Minibinder variants against Candida albicans ribosomal protein eL27

The target is large ribosomal subunit protein eL27 from Candida albicans.

Target sequence: MAKFIKSGKVAIVVRGRYAGKKVVIVKPHDEGTKSHPFPHAIVAGIERAPLKVTKKMDAKKVTKRTKVKPFVKLVNYNHLMPTRYSLDVESFKSAVTSEALEEPSQREEAKKVVKKAFEEKHQAGKNKWFFQKLHF

Starting binder sequence: SLEEEVKKMLKLVEEYRKLYRELQEVRDDPKKRKKVMKKLRKVLKELEKFPPEVIDRAAEYMAEAANQ

Here is the predicted structure of the unmutated complex.
């Protein structure tokens, strides 16, 4: 199958609790898994977007304004609309797994790792569209 | 206009979802799978042409629909 859903691809969630939210594909499962025998992906997304920053801001203000509320979730391919955008997932890829989502403390740790990675990328001015505040 | 482009995008998203479901239905038939895959690639090519403001507005409609 052509790789429309691949690691690092940014997508929009089209149904469910997180409909309209921007996510990045962390682990695609084109053929599903035993526990979820349908095409799905483990995604990391932004539940609440950070504020804009400028070069004039000091480090303390930048840190405060760049706080991100992340989420991690298993999403059916049918509920993902891939975009042309990409985001590097290497810094949090190992923490965001199907197993981590099943265990509360591992899930919280995965969210912390994702949060840090997203905040660093936003502070560096990377992936601007991914972090752009939505009006909802 | 922005709203016309958003409607086009939302229609293509539904076509993408329909074709993706069809792809799974025919996964064991190489000939039918090839035909559905060709259609799917065409829709995805069109979806990637939309500018970010259209994508963001379409995402707002998706979120609104989910809350109803």
């Amino acid at each position: 199958m052509a790789k429309f859903i691949k690691s690092g691809k940014v997508a929009i969630v089209v149904r469910g609790r997180y409909a309209g939210k921007k996510v990045v594909i962390v682990k695609p499962h084109d053929e599903g898994t035993k526990s979820h025998p349908f095409p799905h992906a483990i995604v990391a997304g932004i539940e609440r977007a950070p504020l804009k920053v400028t070069k004039k801001m000091d480090a303390k203000k930048v840190t405060k304004r760049t706080k991100v509320k992340p989420f991690v979730k298993l999403v059916n391919y049918n509920h993902l609309m891939p975009t042309r955008y990409s985001l590097d997932v290497e810094s949090f890829k190992s923490a965001v797994t199907s197993e981590a989502l099943e265990e509360p403390s591992q899930r919280e740790e995965a969210k912390k790792v994702v949060k840090k990675a997203f905040e660093e990328k936003h502070q560096a001015g990377k992936n601007k569209w991914f972090f752009q505040k939505l009006h909802f | 206009s922005l709203e016309e482009e958003v409607k086009k995008m939302l229609k293509l998203v539904e076509e993408y979802r329909k074709l993706y479901r069809e792809l799974q239905e025919v996964r064991d038939d190489p000939k039918k799978r090839k035909k559905v895959m060709k259609k799917l690639r065409k829709v995805l090519k069109e979806l990637e042409k939309f500018p970010p403001e259209v994508i963001d507005r379409a995402a707002e409609y998706m979120a609104e629909a989910a809350n109803q």

All structures and binding outcomes described here are computed predictions, not measurements.

L44M leaves predicted binding to the target about unchanged. In the binder's second helix, methionine lies against the target's Phe4 and Pro82 just as leucine does, which suggests that this nonpolar patch accepts either side chain. The starting design remains the template, the best design so far and the one on which the next variant is built.

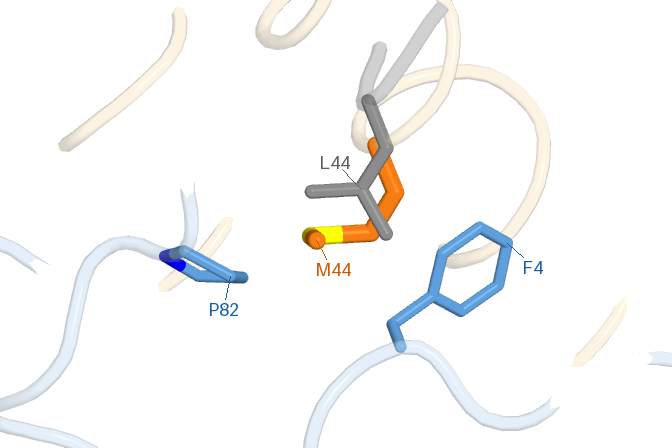
L44M beside target Phe4 and Pro82, with the old side chain in gray, the new one in orange and target residues in blue. Only one of the repeated predictions is pictured each time, with dashes for its possible hydrogen bonds; the discussion ignores those that don't recur across predictions.

With A63K, the binder is expected to rank alongside the template. Ala63, in helix 3, only grazes target Ala19 and Gly20, and lysine brings a positive charge close to target Lys21. Elsewhere, binder Arg17 gains hydrogen bonds to target Asn78, which may offset any repulsion. The mutation is not kept.

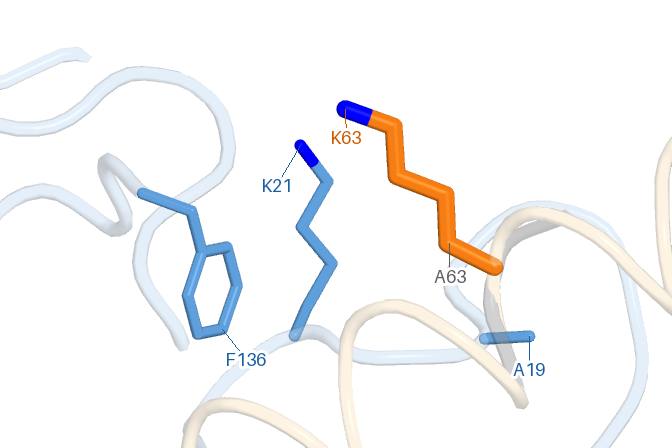
A63K with target Ala19, Lys21 and Phe136.

If Y20L goes ahead, the template is predicted to be outperformed. Tyr20, in helix 1, rests on target Pro39 and Tyr77, whereas leucine meets target Phe4. Binder Tyr16 also reaches Phe4, giving up a hydrogen bond to the backbone of target Leu80, and binder Arg17 gains hydrogen bonds to target Asn78. The smaller nonpolar side chain may let helix 1 settle more favorably, although binder Met37 and Arg41 lose touch with Phe4. This variant becomes the template.

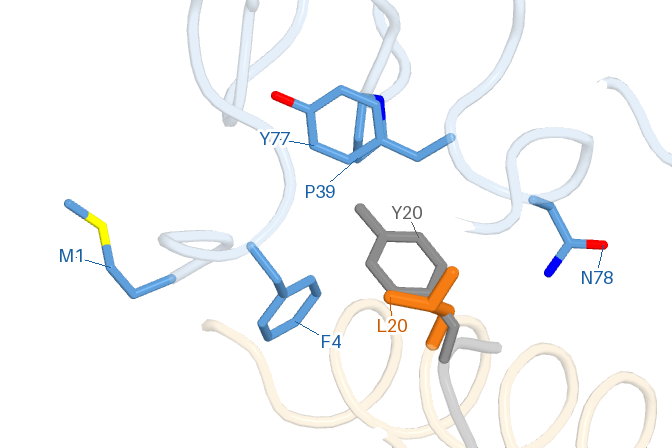
Y20L among target Met1, Phe4, Pro39, Tyr77 and Asn78.

If E48L is engineered into this binder, the target is expected to find it a slightly tighter partner. Position 48, in helix 2, keeps its backbone hydrogen bond to target Arg84, while its packing shifts from Arg84 to target Thr83. The glutamate makes no salt bridge with that arginine, so trading its charge for nonpolar surface probably costs little. E48L joins the template.

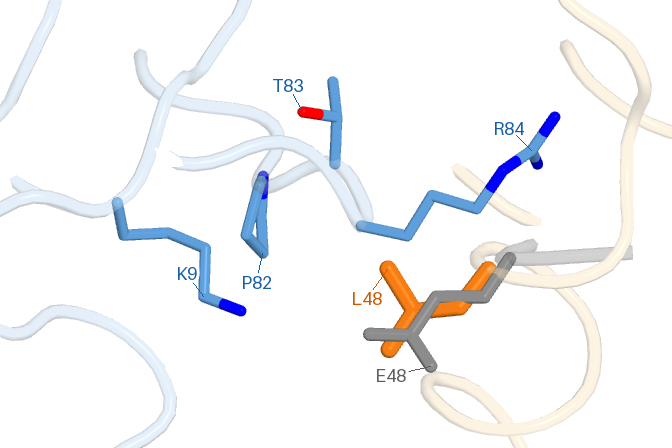
E48L near target Lys9, Pro82, Thr83 and Arg84.

Variant L44K/M62L gives a slight gain in predicted affinity. Lys44 preserves the packing against target Phe4 and Pro82 and adds a hydrogen bond to the Phe4 backbone, a plausible use of its hydrocarbon stem and polar tip. In helix 3, Leu62 touches target Val14 as methionine does. A salt bridge also appears between binder Arg33 and target Glu31. Neither mutation can be credited alone, and both are carried forward.

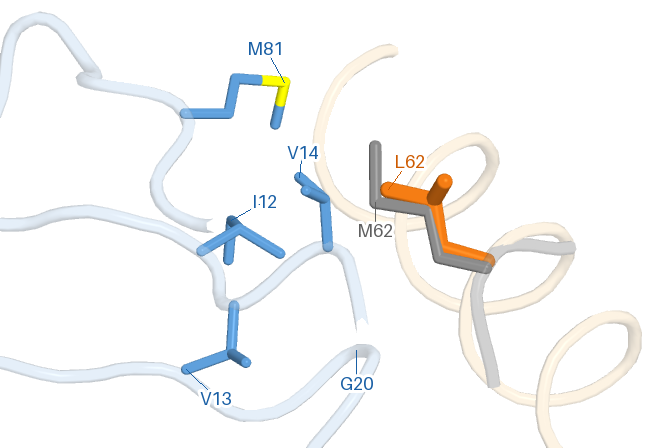
M62L with target Ile12, Val13, Val14, Gly20 and Met81.

L20V/K44F is predicted to weaken binding greatly. Val20 retains the contact that Leu20 now makes with target Tyr77 and adds one with target Asn78. Phe44 still covers target Phe4 and Pro82 but cannot supply lysine's hydrogen bond. Binder Tyr16 leaves Phe4, and binder Arg17 loses hydrogen bonds to Asn78. Valine's poorer fit to a helix or the bulk of the new ring could be responsible, but the two are not tested separately. The template stays as it is.

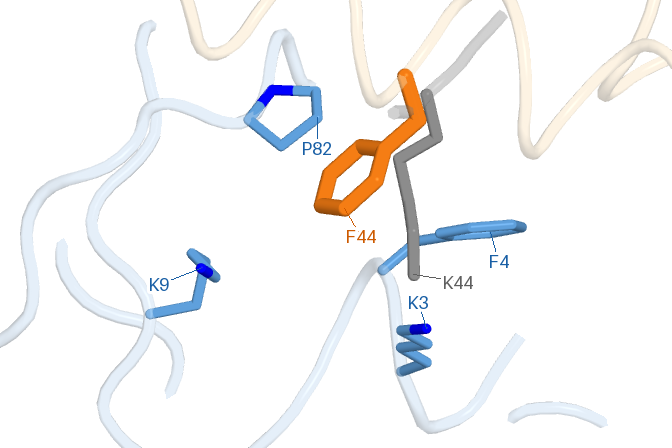
K44F beside target Lys3, Phe4, Lys9 and Pro82.

M9L leaves modelled binding essentially unchanged. Both side chains at this helix 1 position lean on target Met81, so either seems to provide enough nonpolar contact. Backbone hydrogen bonds from binder residues 48 to 50 to target Arg84 drop out, while new packing appears nearby. Met9 is retained.

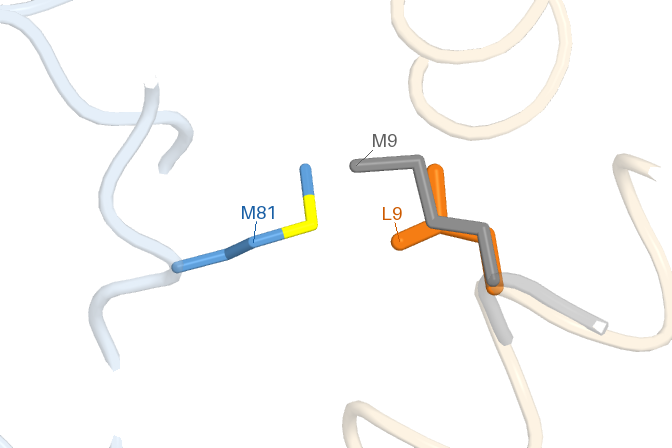
M9L next to target Met81.

With Y16L, the binder ranks slightly below the template in predicted affinity. Leucine, in helix 1, reaches the same target residues as tyrosine, Phe4 and Pro82, but binder Arg17 loses its contact with target Val14 and hydrogen bonds to target Asn78. The broad aromatic ring may fill this space better and help position its neighbor. Tyr16 stays.

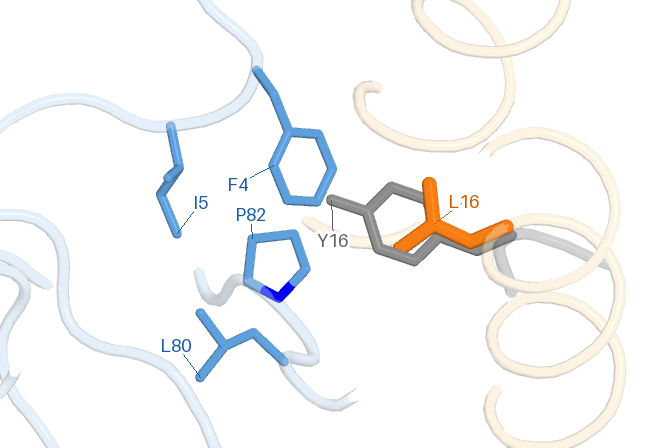
Y16L with target Phe4, Ile5, Leu80 and Pro82.

If I55Y goes ahead, the template is expected to be matched. In helix 3, tyrosine keeps isoleucine's contacts with target Ile12, Thr83 and Trp129, extends to target Tyr85 and hydrogen bonds to the backbone of target Arg84. Binder Leu48 and Lys49 lose their backbone bonds to that same arginine, so the gains and losses may cancel. The mutation is set aside.

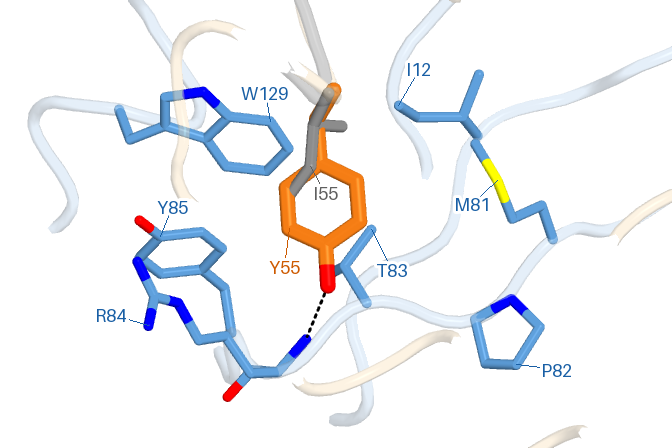
I55Y among target Ile12, Thr83, Arg84, Tyr85 and Trp129.

If K38R/F50Y is built into the binder, the target is predicted to find it much the same partner. Neither lysine nor arginine at position 38, in helix 2, makes lasting contact with the target. Loop residue 50 bonds to target Arg84 through its backbone, which an added ring hydroxyl would not be expected to alter. Neither mutation is kept.

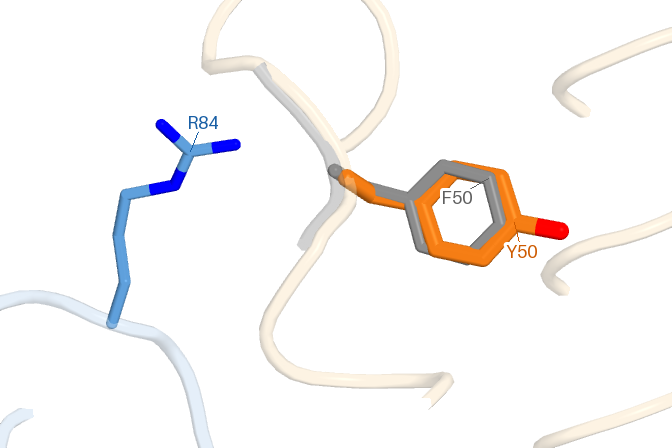
F50Y beside target Arg84.

Variant L62Q/A63Q shows a slight loss of predicted affinity. Gln62 still meets target Val14 and adds a hydrogen bond to target Arg15. Gln63 gives up the contact that Ala63 makes with target Phe136 in this template and only skims the nearby surface. Polar amides may suit these nonpolar partners less well, though the cost cannot be assigned to either mutation. Both are dropped.

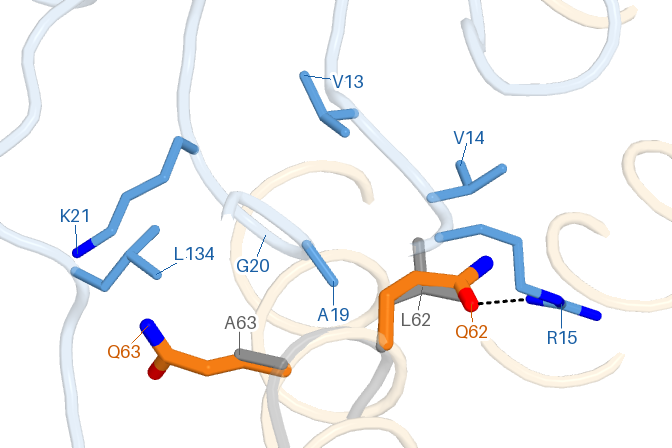
L62Q/A63Q with target Val14, Arg15, Ala19, Gly20, Lys21 and Leu134.

L40F is computed to leave binding about where it is. This helix 2 residue sits against target Phe4 before and after. Binder Leu23 gains contact with Phe4 while binder Tyr16 loses it, suggesting that the ring only redistributes the packing. The template keeps Leu40.

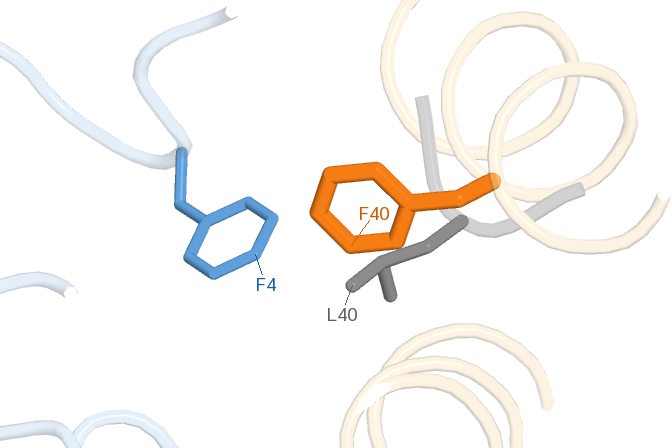
L40F next to target Phe4.

L40W makes no clear difference to predicted binding. Tryptophan also lies on target Phe4, and binder Leu23 again takes over a contact from binder Tyr16. Position 40 appears to have room for large hydrophobic side chains without rewarding them. The mutation is not adopted.

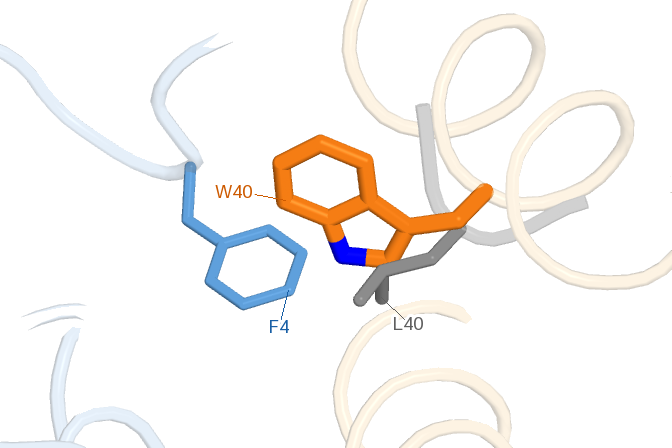
L40W next to target Phe4.

With A66N, the binder is predicted to rank level with the template. Ala66, near the end of helix 3, hardly reaches target Gly16 and Ala19. Asparagine contacts target Arg15 and Ala19 and hydrogen bonds to the Gly16 backbone. Hydrogen bonds lost from binder Arg17 to target Asn78 and from binder Leu48 to target Arg84 may balance this. Ala66 stays.

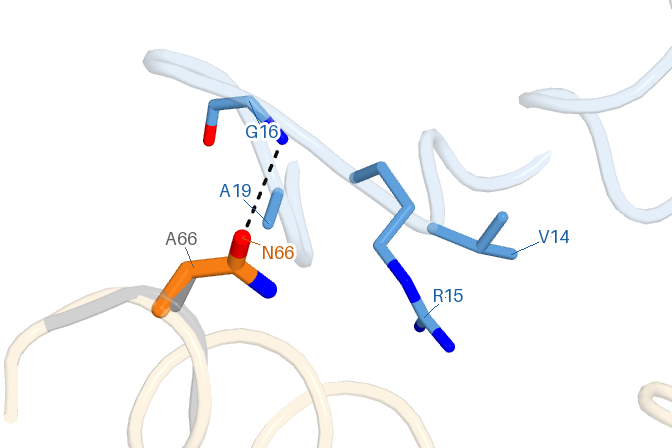
A66N near target Val14, Arg15, Gly16 and Ala19.

If Q24Y is made, the variant is expected to equal the template as a binder. Gln24, in helix 1, merely brushes the target loop of Pro37, Phe38 and Pro39. Tyrosine bonds to the backbone of the first and packs against the other two. Contacts disappear elsewhere, including that of binder Ala59 with target Ile12, perhaps offsetting the closer fit. The template is unchanged.

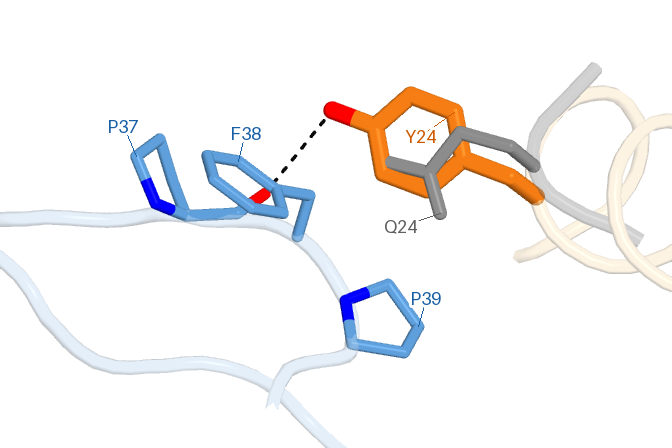
Q24Y beside target Pro37, Phe38 and Pro39.

If E60I is introduced, the target is predicted to hold the binder about as tightly as before. Glu60, in helix 3, hydrogen bonds to the backbone of target His135 and touches target Phe136. Isoleucine loses the bond but lies along target Leu134, His135 and Phe136, apparently an even exchange of polar contact for packing. Glu60 is retained.

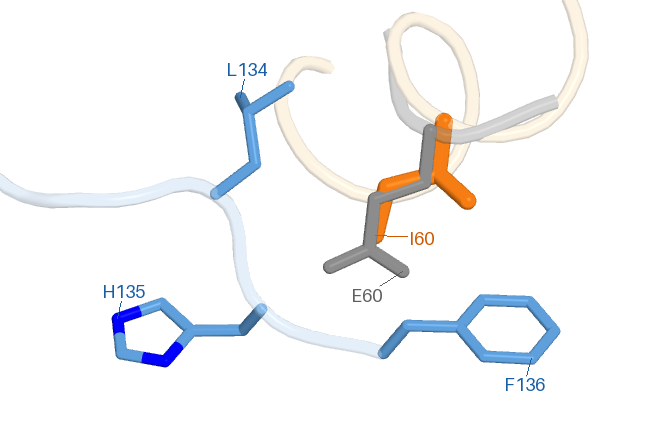
E60I with target Leu134, His135 and Phe136.

Variant A66H comes out at parity in predicted affinity. Histidine reaches farther than alanine, bonding to the backbone of target Gly16 and packing against the target's Gly16, Arg17 and Ala19, while binder Glu60 slips off target Phe136. As with asparagine, added contact at this end of the helix seems to count for little. The mutation is not carried forward.

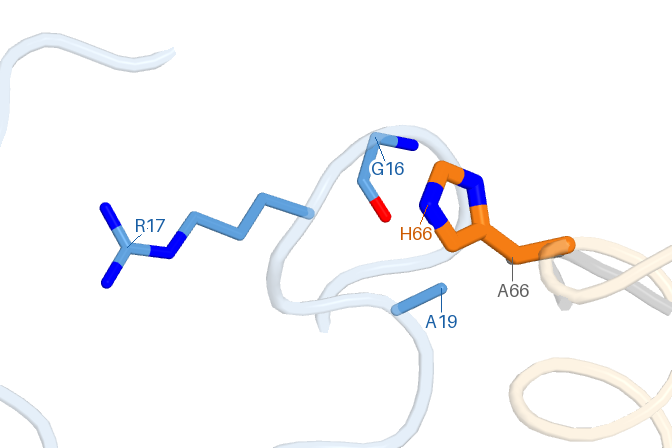
A66H near target Gly16, Arg17 and Ala19.

R17L/A66Y is predicted to weaken binding. In helix 1, Leu17 keeps contact with target Val14 and Asn78 and removes a positive charge next to target Arg15, but it forfeits arginine's hydrogen bonds to Asn78. Tyr66 rests on Arg15 and forms a backbone-to-backbone hydrogen bond with target Gly16. The neutral results at position 66 make the loss of binder Arg17 the likelier cause, although tyrosine is never tested there alone. Neither mutation is kept.

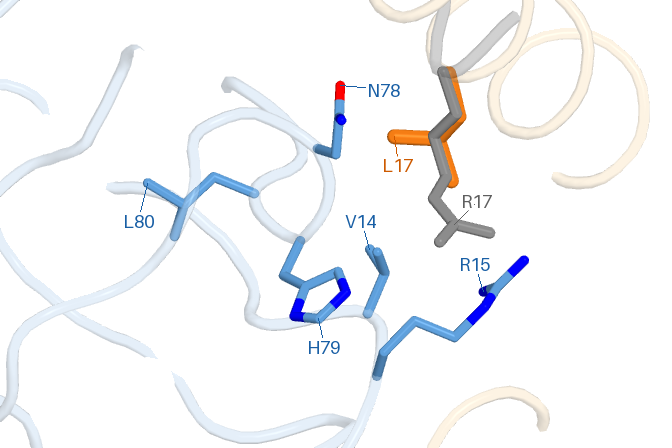
R17L among target Val14, Arg15, Asn78, His79 and Leu80.

The best design overall carries Y20L/L44K/E48L/M62L. It is predicted to bind far better than the starting design, and its interface is modelled with confidence.

Final binder sequence: SLEEEVKKMLKLVEEYRKLLRELQEVRDDPKKRKKVMKKLRKVKKELLKFPPEVIDRAAEYLAEAANQ

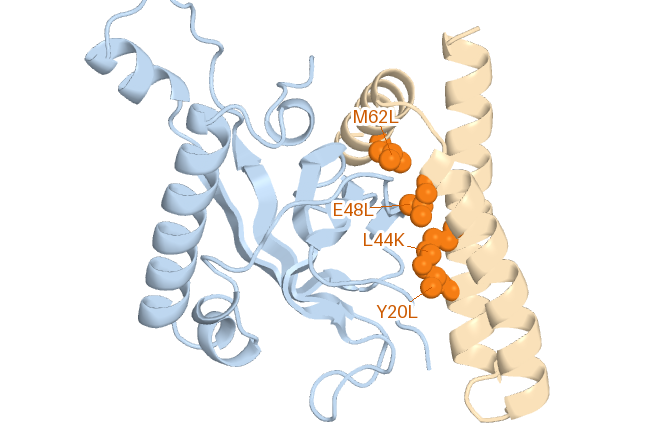
The final complex, with the target in pale blue, the binder in pale orange and the side chains changed by Y20L/L44K/E48L/M62L as orange spheres.

The predictions favor a binder that covers the target's nonpolar patches and places hydrogen bonds around them. Binder Tyr16, Met37, Leu40, Arg41 and Lys44 surround target Phe4, with Tyr16, Lys44 and Leu48 also covering target Pro82. Binder Met9 and Val13 meet target Met81. In helix 3, Pro52, Ile55 and Asp56 engage target Trp129, and Asp56 forms a salt bridge with target Lys22. Binder Arg17 bonds to target Asn78, and the backbone of binder residues 48 to 50 bonds to target Arg84.

The clearest predicted preference is for leucine over tyrosine at binder position 20. Leucine over glutamate at 48, tyrosine over leucine at 16, and the pairing of Lys44 with Leu62 are each slightly favored. Arg17 appears worth keeping despite the like charge beside it. Positions 9, 40 and 55 accept the other hydrophobic or aromatic side chains tried, and extra contacts from positions 24, 60 and 66 bring no predicted gain. The combinations to avoid are Val20 with Phe44 above all, then Leu17 with Tyr66 and, more mildly, glutamine at both 62 and 63.